# Fitting an antibody to a Leptospirillum MPN domain

The starting design is an antibody Fv whose heavy and light chains both rest against an MPN domain-containing protein from Leptospirillum. All structures and binding effects here are computational predictions, with no experimental measurements behind them.

Target sequence: MGLSGSRLLRTEVRLPETLAREILLHCQSVRPEEGCGLVASDSSGEPVAVLSVTNAFHFPVRYQMETREQFDAMKRLRREGWSLWAIFHSHPHSEPAPSPTDIRLAFYPDCYYLIAGLGTDPPVIRCFTIVDGVVSEASLKRVS

Starting design: VH: EVKLQESGPSLVKPSQTLSLTCSVTGDSVLSGIWSWIRQFPGNRLEYMGFVLFFGKAYYNPSLKSRISITRDTSKNQYYLDLNSVTTEDTAVYYCANYDDQYWGQGTTVTVSS VL: DIELTQSPATLSVTPGNSVSISCRASQSLELEENLNWLFWYQQKSHESPRLLIKYATTLESGIPSRFSGSGSGTDFTLSINSVETEDLAVYFCQQSVNKIFTFGGGTKLEIK

Structure prediction before any mutation:
């Protein structure tokens, strides 16, 4: 089922290990704040790049991407011919599942939402879709 | 420095479409989410809706059949179209960033025969 | 829709005195512990609104420290200590728990 102008969201999702590590490295480096950013896909729909962004919000239990960096990341997507594949952020302590705030801020129903759980060893990345406030988890496979 | 400026007609006749432009100036610091808000005579404020960077928009349900918010990122502009206006749509119209404290100066629109 | 009720509608004060403005929400504005999606705006005559307080209690950069916000859940207060003549304005609360915001009806602060 697609949304307007939409990507077909899958129940199984593949993420290259190099991109997964880049996400976790960024999120660990900004603890105890939530890390955040974007993942871009190429014209085939496969994830190809991580665009890490500074969290501009003051509280560790939520995030807000720095506006200038978000704008620059979106411009880079257009310049490269890339699409928005996922938005990611971390939960340094809480469950790696969307919070009520995360659901409230989920404006892009055509992409995946990745949540990096940093409260476990090893850290985990979980993948969700959030469409009109309805959360579904997709199986994420990190691949070589 | 970010600045927002509304432009468009100050007088619109009933049943016509009100069309406004918000011009954003400054280096490329604003992205994502832009909104329109109006203030009726007597000070009441109404949030009309917003548009995301990729063009998806969310509208106040009271306006949803009449309102369209669009953007042109190459011009750094966002637009409001409000169809089938009545005298009840007479207000000051503001553009603003959704999550930010930046507001335009506002433009007064009177709907009158 | 989340309704916001402000009181009083009009408030008259002598400079140097303190005032409080109430905003009551029809539903809780607290999505997560200690995160209330309530904002306060000041609007002077012939100007656009200006943000004063975000998330109920956090003073916006550049706003004088005589302004403060308090409250949680459904009951919120804007306080102005030692009111100055430049504080003549209408004050609005606003919720953003929902994607489409709603505003309180406003409180007009008059200076004697």
């Amino acid at each position: 089922m697609g949304l307007s102008g939409s990507r077909l969201l899958r129940t199984e999702v593949r993420l290259p290990e190099t991109l997964a590590r880049e996400i976790l490295l960024h999120c660990q480096s900004v603890r105890p704040e939530e890390g955040c950013g974007l993942v871009a896909s190429d014209s085939s729909g496969e994830p190809v790049a991580v665009l890490s962004v500074t969290n501009a919000f003051h509280f560790p239990v939520r995030y807000q991407m720095e506006t200038r960096e978000q704008f620059d990341a979106m411009k880079r997507l257009r310049r490269e011919g890339w699409s928005l594949w996922a938005i990611f952020h971390s939960h340094p302590h809480s469950e790696p599942a969307p919070s009520p705030t995360d659901i409230r801020l989920a404006f892009y129903p055509d992409c995946y939402y990745l949540i990096a759980g940093l409260g476990t060893d090893p850290p985990v990345i979980r993948c969700f879709t959030i469409v009109d406030g309805v959360v579904s988890e997709a199986s994420l496979k990190r691949v070589s | 420095e970010v600045k927002l400026q509304e432009s468009g007609p100050s007088l619109v006749k009933p049943s016509q479409t009100l069309s406004l432009t918000c011009s954003v100036t400054g280096d490329s610091v604003l992205s994502g989410i832009w909104s329109w808000i109006r203030q009726f005579p007597g000070n009441r404020l109404e949030y009309m809706g917003f548009v995301l960077f990729f063009g998806k928009a969310y509208y106040n349900p009271s306006l949803k059949s009449r309102i369209s918010i669009t953007r042109d990122t190459s011009k750094n502009q966002y637009y409001l179209d409000l169809n089938s206006v009545t005298t009840e749509d007479t207000a000051v119209y503001y553009c603003a960033n959704y999550d930010d404290q930046y507001w335009g100066q506002g433009t007064t629109v009177t709907v009158s025969s | 829709d989340i309704e916001l009720t402000q009181s009083p509608a009009t408030l008259s004060v002598t400079p140097g005195n303190s005032v409080s403005i109430s905003c009551r929400a029809s539903q809780s504005l607290e999505l997560e512990e200690n995160l209330n999606w309530l904002f306060w705006y000041q609007q002077k005559s012939h100007e656009s609104p200006r943000l004063l307080i975000k998330y109920a209690t956090t003073l916006e950069s550049g706003i004088p420290s005589r302004f403060s916000g308090s409250g949680s859940g459904t009951d919120f207060t804007l306080s102005i200590n030692s009111v100055e003549t430049e504080d003549l304005a209408v004050y609005f609360c606003q919720q953003s728990v929902n994607k489409i915001f709603t505003f309180g009806g406003g409180t007009k602060l008059e200076i004697k």

Residues are numbered sequentially along each chain. Heavy-chain F53 and F54 lie against the target helix carrying F71 and M74, while heavy-chain I33, F50, L52, Y58 and Y98 gather around F107 in a target loop. The light chain meets target T101 and R104 on another helix and reaches the loop around F59. Each mutant is compared with the parent, the best design up to that point.

## Around target F107 and R104

Heavy-chain I33→H is expected to enhance affinity. Both side chains pack on target F107, but histidine offers a flat, polar ring that may suit this aromatic neighbor. Light-chain L35 and Y55 also gain contact with target P60 and V61, respectively, and a hydrogen bond to target R104 from light-chain N98 gives way to one from light-chain K99. This mutant becomes the parent.

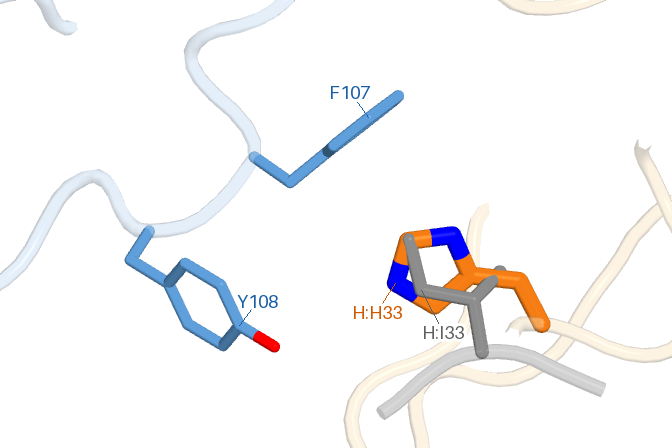
Heavy-chain I33→H beside target F107 and Y108, with the old side chain in gray, the new one in orange and target residues in blue. In every panel, a dashed line is a polar contact in that particular model; only those that persist from model to model count as bonds in the text.

Heavy-chain L52→Y is predicted to be damaging. Tyrosine keeps leucine's packing on target F107 and Y108 and adds a hydrogen bond to the F107 backbone. However, heavy-chain Y58 stops packing on F107 and the light chain loses target P60, suggesting that the larger ring displaces its neighbors.

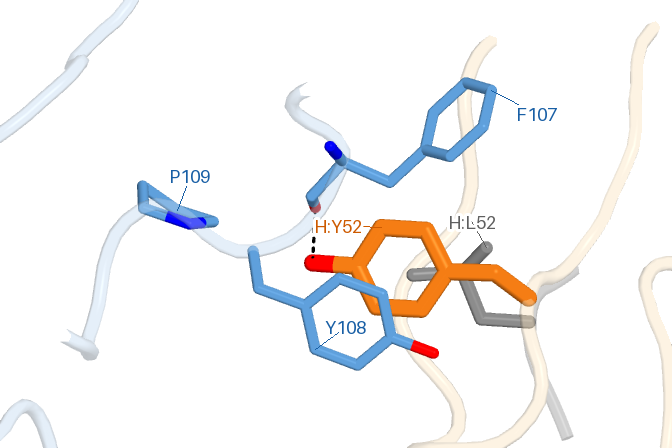
Heavy-chain L52→Y with target F107, Y108 and P109.

Light-chain L31→I is predicted to diminish binding. Either residue packs on target P100 and R104. Farther away, light-chain Y55 gains a hydrogen bond to target R62, but contacts with target P60 and V61 disappear. Isoleucine branches closer to the backbone, which may shift the loop.

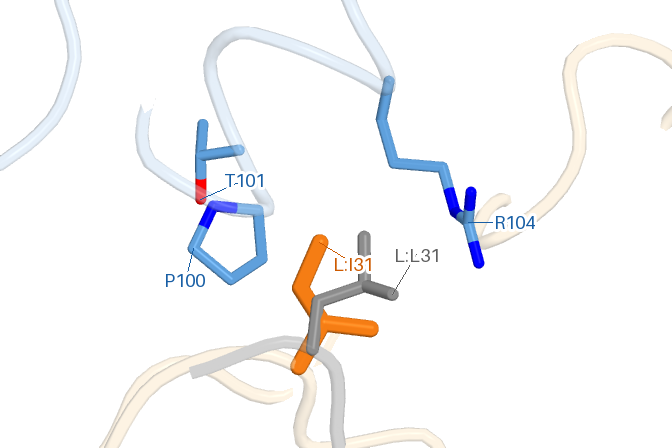
Light-chain L31→I with target P100, T101 and R104.

Combining heavy-chain Y98→R with light-chain L35→S and K99→G is expected to reduce affinity sharply. In the parent, Y98 and K99 each pack on target F107 and hydrogen-bond to target R104, while L35 touches target P60. The mutant has no reliable modelled pose. Lost packing and a new positive charge near R104 are both plausible causes.

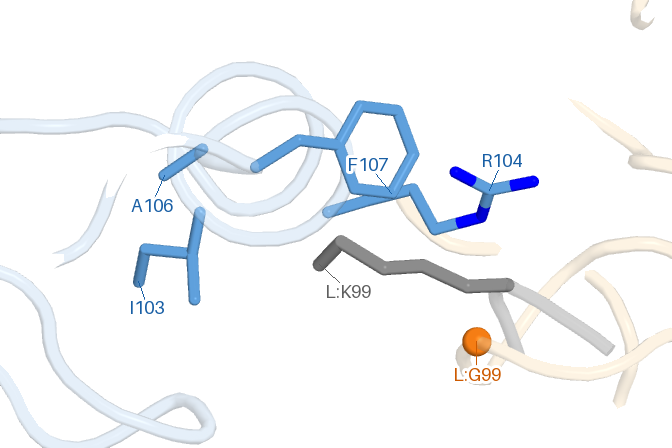
Light-chain K99→G with target I103, R104, A106 and F107.

## The heavy-chain loops and the helix carrying M74

Heavy-chain L52→V and F54→D, together with light-chain E32→V, are predicted to be highly damaging. The model cannot settle on a placement. Aspartate probably suits the greasy surface of target M74 and Y108 poorly, the smaller valine may lose L52's reach, and valine cannot reproduce E32's side-chain hydrogen bonds to target S99 and T101.

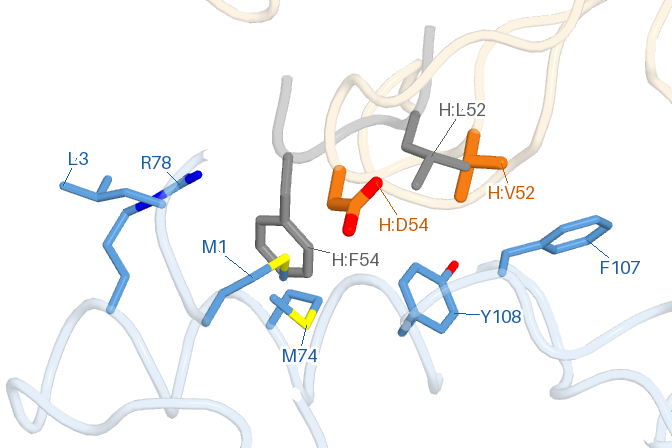
Heavy-chain F54→D and L52→V with target M74, R78, F107 and Y108.

Heavy-chain S31→E is predicted to be tolerated, with essentially no change. Serine only grazes target T67 in the parent, whereas glutamate packs on target F71. The added contact brings no evident benefit, so serine stays.

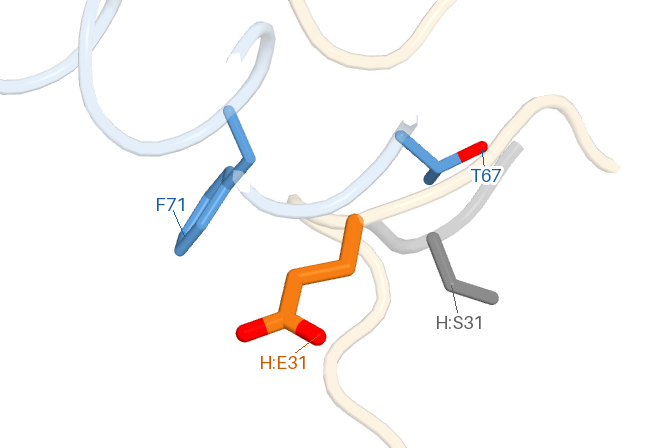
Heavy-chain S31→E with target T67 and F71.

A steep loss of binding is predicted for heavy-chain F50→K with Y58→N. Both original rings pack on target F107, and Y58 also hydrogen-bonds to its backbone. The mutant's pose is uncertain, but swapping two aromatics for charged and polar side chains likely dismantles F107's hydrophobic surroundings.

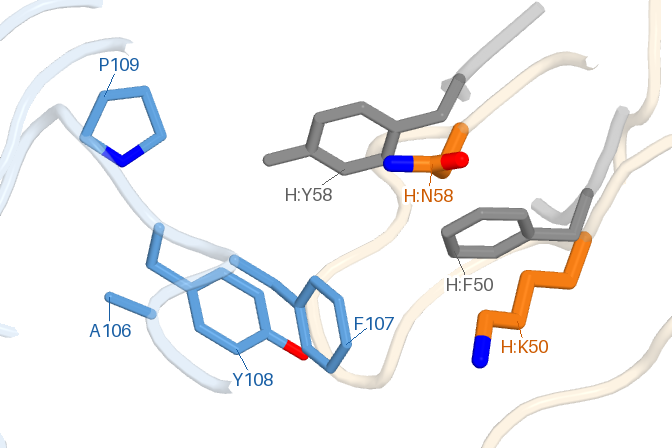
Heavy-chain Y58→N and F50→K with target A106, F107, Y108 and P109.

Heavy-chain F54→W and K56→F, plus light-chain F101→N, are expected to reduce affinity greatly. In the parent, F54 lies on target M74 and Y108, K56 rests on target P109, and F101 just brushes target R104. No dependable pose emerges. Tryptophan may be too bulky, although removing the light-chain ring could also disturb the antibody's own packing.

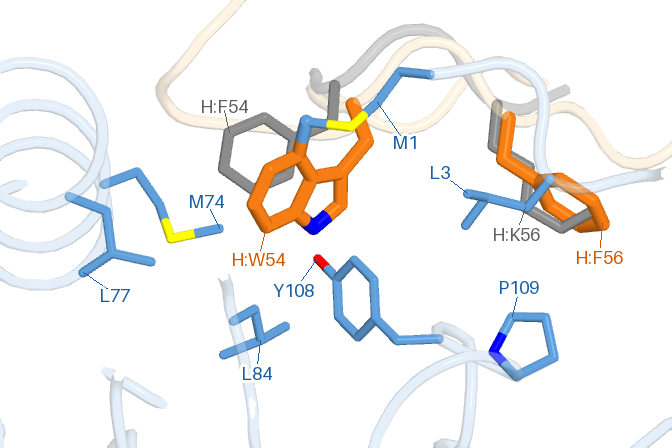
Heavy-chain F54→W and K56→F with target M74, L77, L84, Y108 and P109.

## Contacts shared between the chains

Heavy-chain L30→F with light-chain L35→F and K99→L is predicted to diminish binding severely. The original leucines pack on target F71 and P60, respectively, and K99 contacts target R104 and F107. With the new arrangement unresolved, crowding by either ring cannot be separated from the loss of lysine.

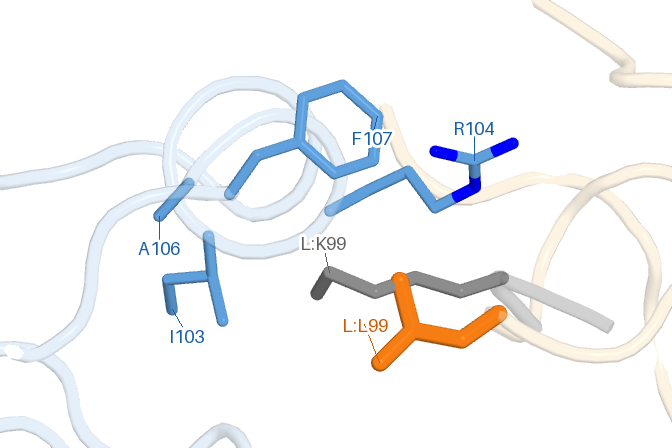
Light-chain K99→L, laid onto the earlier design's pose, with target I103, R104, A106 and F107.

The combination of heavy-chain Y98→F with light-chain L31→D and T58→R is predicted to be very damaging. It removes the tyrosine hydroxyl available to bond with target R104, puts a charge where leucine packed on target P100 and R104, and enlarges a residue that skims target F59 and P60. Any of these could matter, and no trustworthy pose is available to decide.

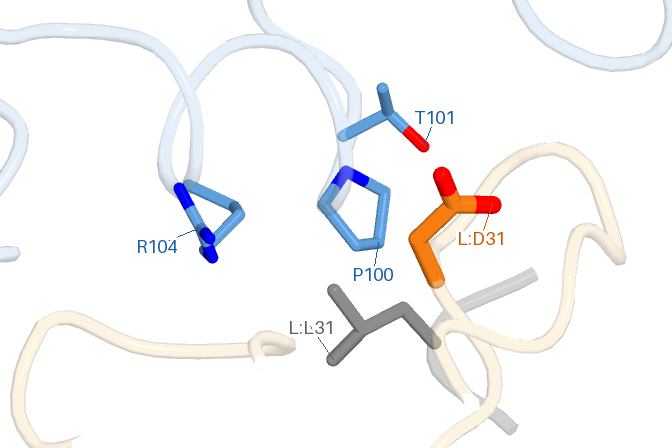
Light-chain L31→D, laid onto the earlier design's pose, with target P100, T101 and R104.

Heavy-chain F54→A with Y98→D is expected to reduce affinity. Neither new residue keeps a steady hold on the target: position 54 gives up M74 and Y108, and position 98 gives up R104 and F107. Even aspartate's negative charge finds no lasting partner in R104, perhaps because the side chain is too short. The light chain also loses target P60 and V61.

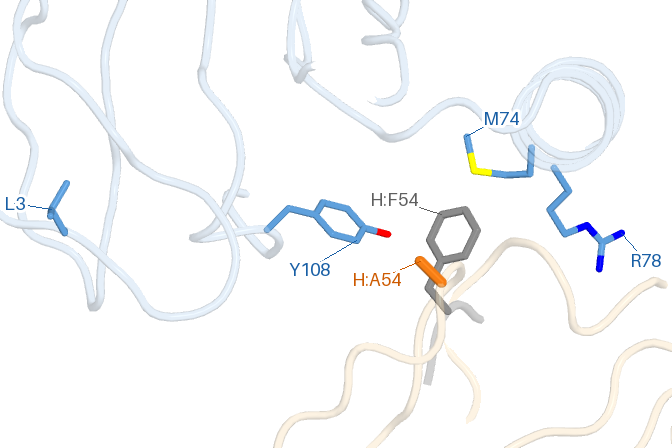
Heavy-chain F54→A with target M74, R78 and Y108.

Heavy-chain L30→F with F54→L is predicted to boost binding. Position 30 still packs on target F71, now with an aromatic ring. Leucine at 54 keeps target M74 and Y108 and adds L84, suggesting a better fit in that hydrophobic patch, though light-chain K99 loses its hydrogen bond to target R104. The two replacements share the credit and both enter the parent.

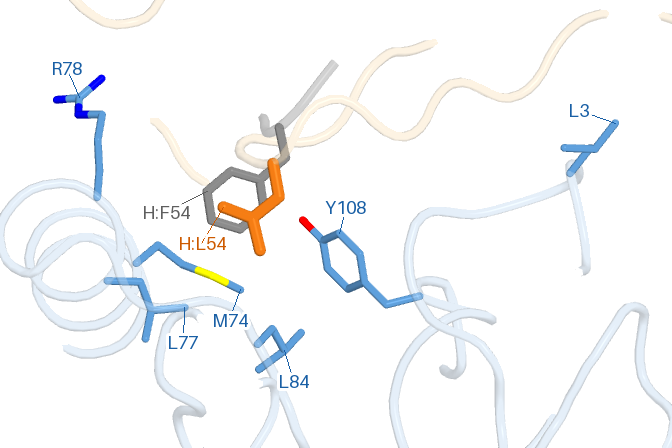
Heavy-chain F54→L with target M74, L77, L84 and Y108.

## Beside target Y108, P109 and T101

Heavy-chain K56→Y with D99→L is predicted to diminish binding substantially. Lysine packs on target Y108 and P109 in the parent, while tyrosine keeps only P109. Leucine makes marginal contact with target Q64, where aspartate had no steady partner, and heavy-chain F53 shifts from target F71 toward Q70 and Y108. These changes do not clearly explain so large a loss.

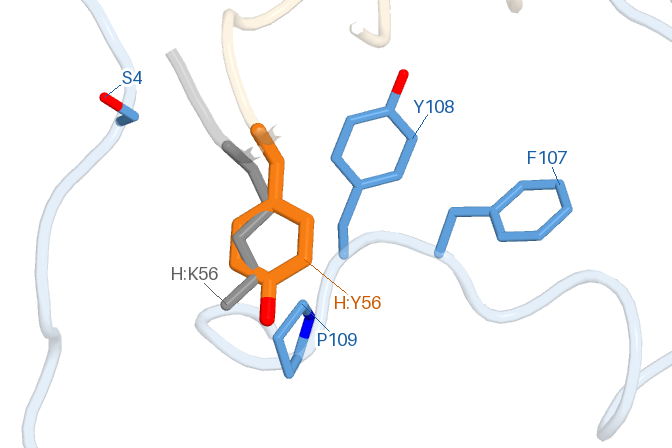
Heavy-chain K56→Y with target F107, Y108 and P109.

Heavy-chain D27→G with light-chain E32→Q and Y55→S is expected to reduce affinity drastically. D27 hardly reaches target R68, but E32 hydrogen-bonds to target T101 and Y55 covers target P60 and V61. How the mutant sits is unclear. Neutralizing the glutamate and removing the ring could each loosen the light chain's grip.

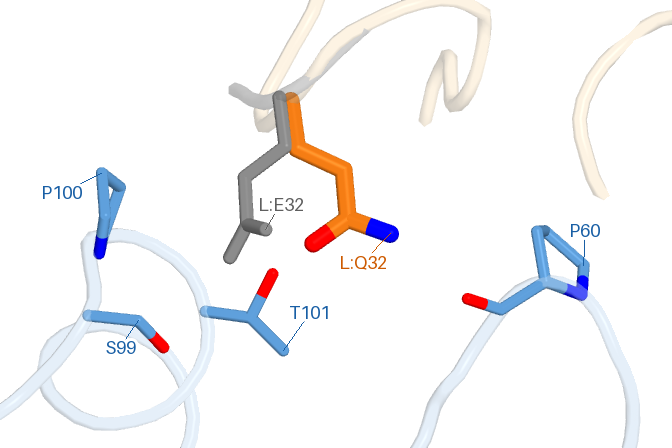
Light-chain E32→Q, laid onto the earlier design's pose, with target P60, S99, P100 and T101.

Heavy-chain G32→E and K56→Y, along with light-chain N98→T, are predicted to be advantageous. Where glycine made no steady contact, glutamate hydrogen-bonds to target Q70 and Y108 and packs on Y108. Heavy-chain F30 also extends its packing to target T67 and R68. Y56 again rests on target P109, and T98, like the asparagine, only brushes target R104.

The glutamate is the most visible source of improvement, though it is never tested alone. Since K56→Y fits here, the earlier loss may reflect heavy-chain D99→L or that particular pairing. All three replacements are carried forward.

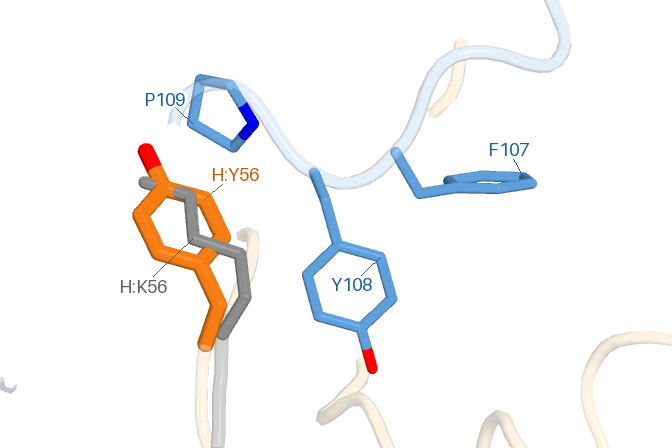
Heavy-chain K56→Y with target F107, Y108 and P109.

Heavy-chain L54→R and Y58→E, with light-chain L31→R, are predicted to be severely damaging. Charges replace side chains that pack on target M74, L84 and Y108, on F107, and on R104, respectively. The model finds no convincing pose, plausibly because burying these charges is costly and the light-chain arginine would repel R104.

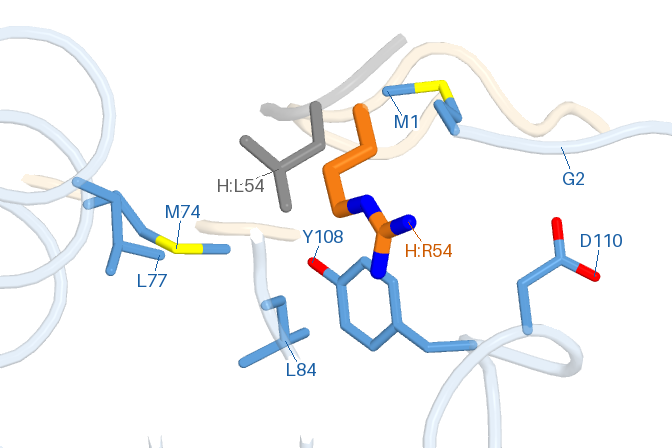
Heavy-chain L54→R with target M74, L77, L84 and Y108.

## What this target wants

The best design carries heavy-chain L30→F, G32→E, I33→H, F54→L and K56→Y, plus light-chain N98→T. Its interface is modelled with confidence, and it is predicted to bind far better than the starting design.

Final design: VH: EVKLQESGPSLVKPSQTLSLTCSVTGDSVFSEHWSWIRQFPGNRLEYMGFVLFLGYAYYNPSLKSRISITRDTSKNQYYLDLNSVTTEDTAVYYCANYDDQYWGQGTTVTVSS VL: DIELTQSPATLSVTPGNSVSISCRASQSLELEENLNWLFWYQQKSHESPRLLIKYATTLESGIPSRFSGSGSGTDFTLSINSVETEDLAVYFCQQSVTKIFTFGGGTKLEIK

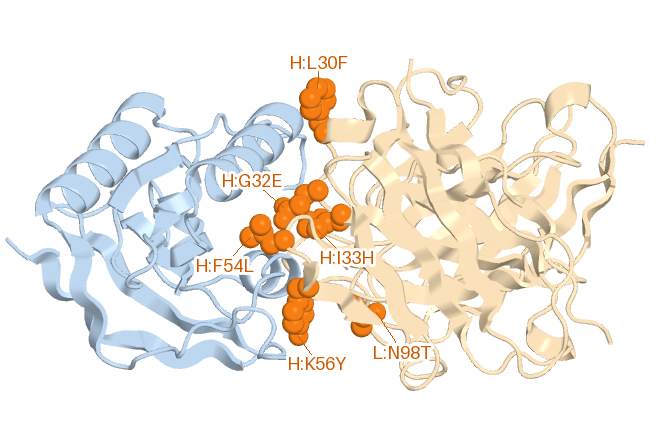
The whole final complex, with the target in pale blue, the binder in pale orange and side chains that differ from the start as orange spheres.

The predictions favor surrounding target F107 with rings at heavy-chain H33, F50, Y58 and Y98, with a leucine at 52. Along the helix carrying target F71 and M74, they favor heavy-chain F30 and F53, plus a medium-sized hydrophobic residue at 54 that reaches target L84 and Y108. Heavy-chain E32 supplies polar contacts to target Q70 and Y108.

On the light chain, the favored design keeps E32 bonded to target S99 and T101. Light-chain L31, W37, K99 and the backbone of S96 and V97 surround target R104, while light-chain L35 and Y55 cover target P60.

The predictions argue against putting charges at the hydrophobic packing positions or stripping the rings around target F107, although that evidence comes from combined replacements. Single replacements caution against tyrosine at heavy-chain 52 and isoleucine at light-chain 31, both of which keep their local contacts while the interface loses others.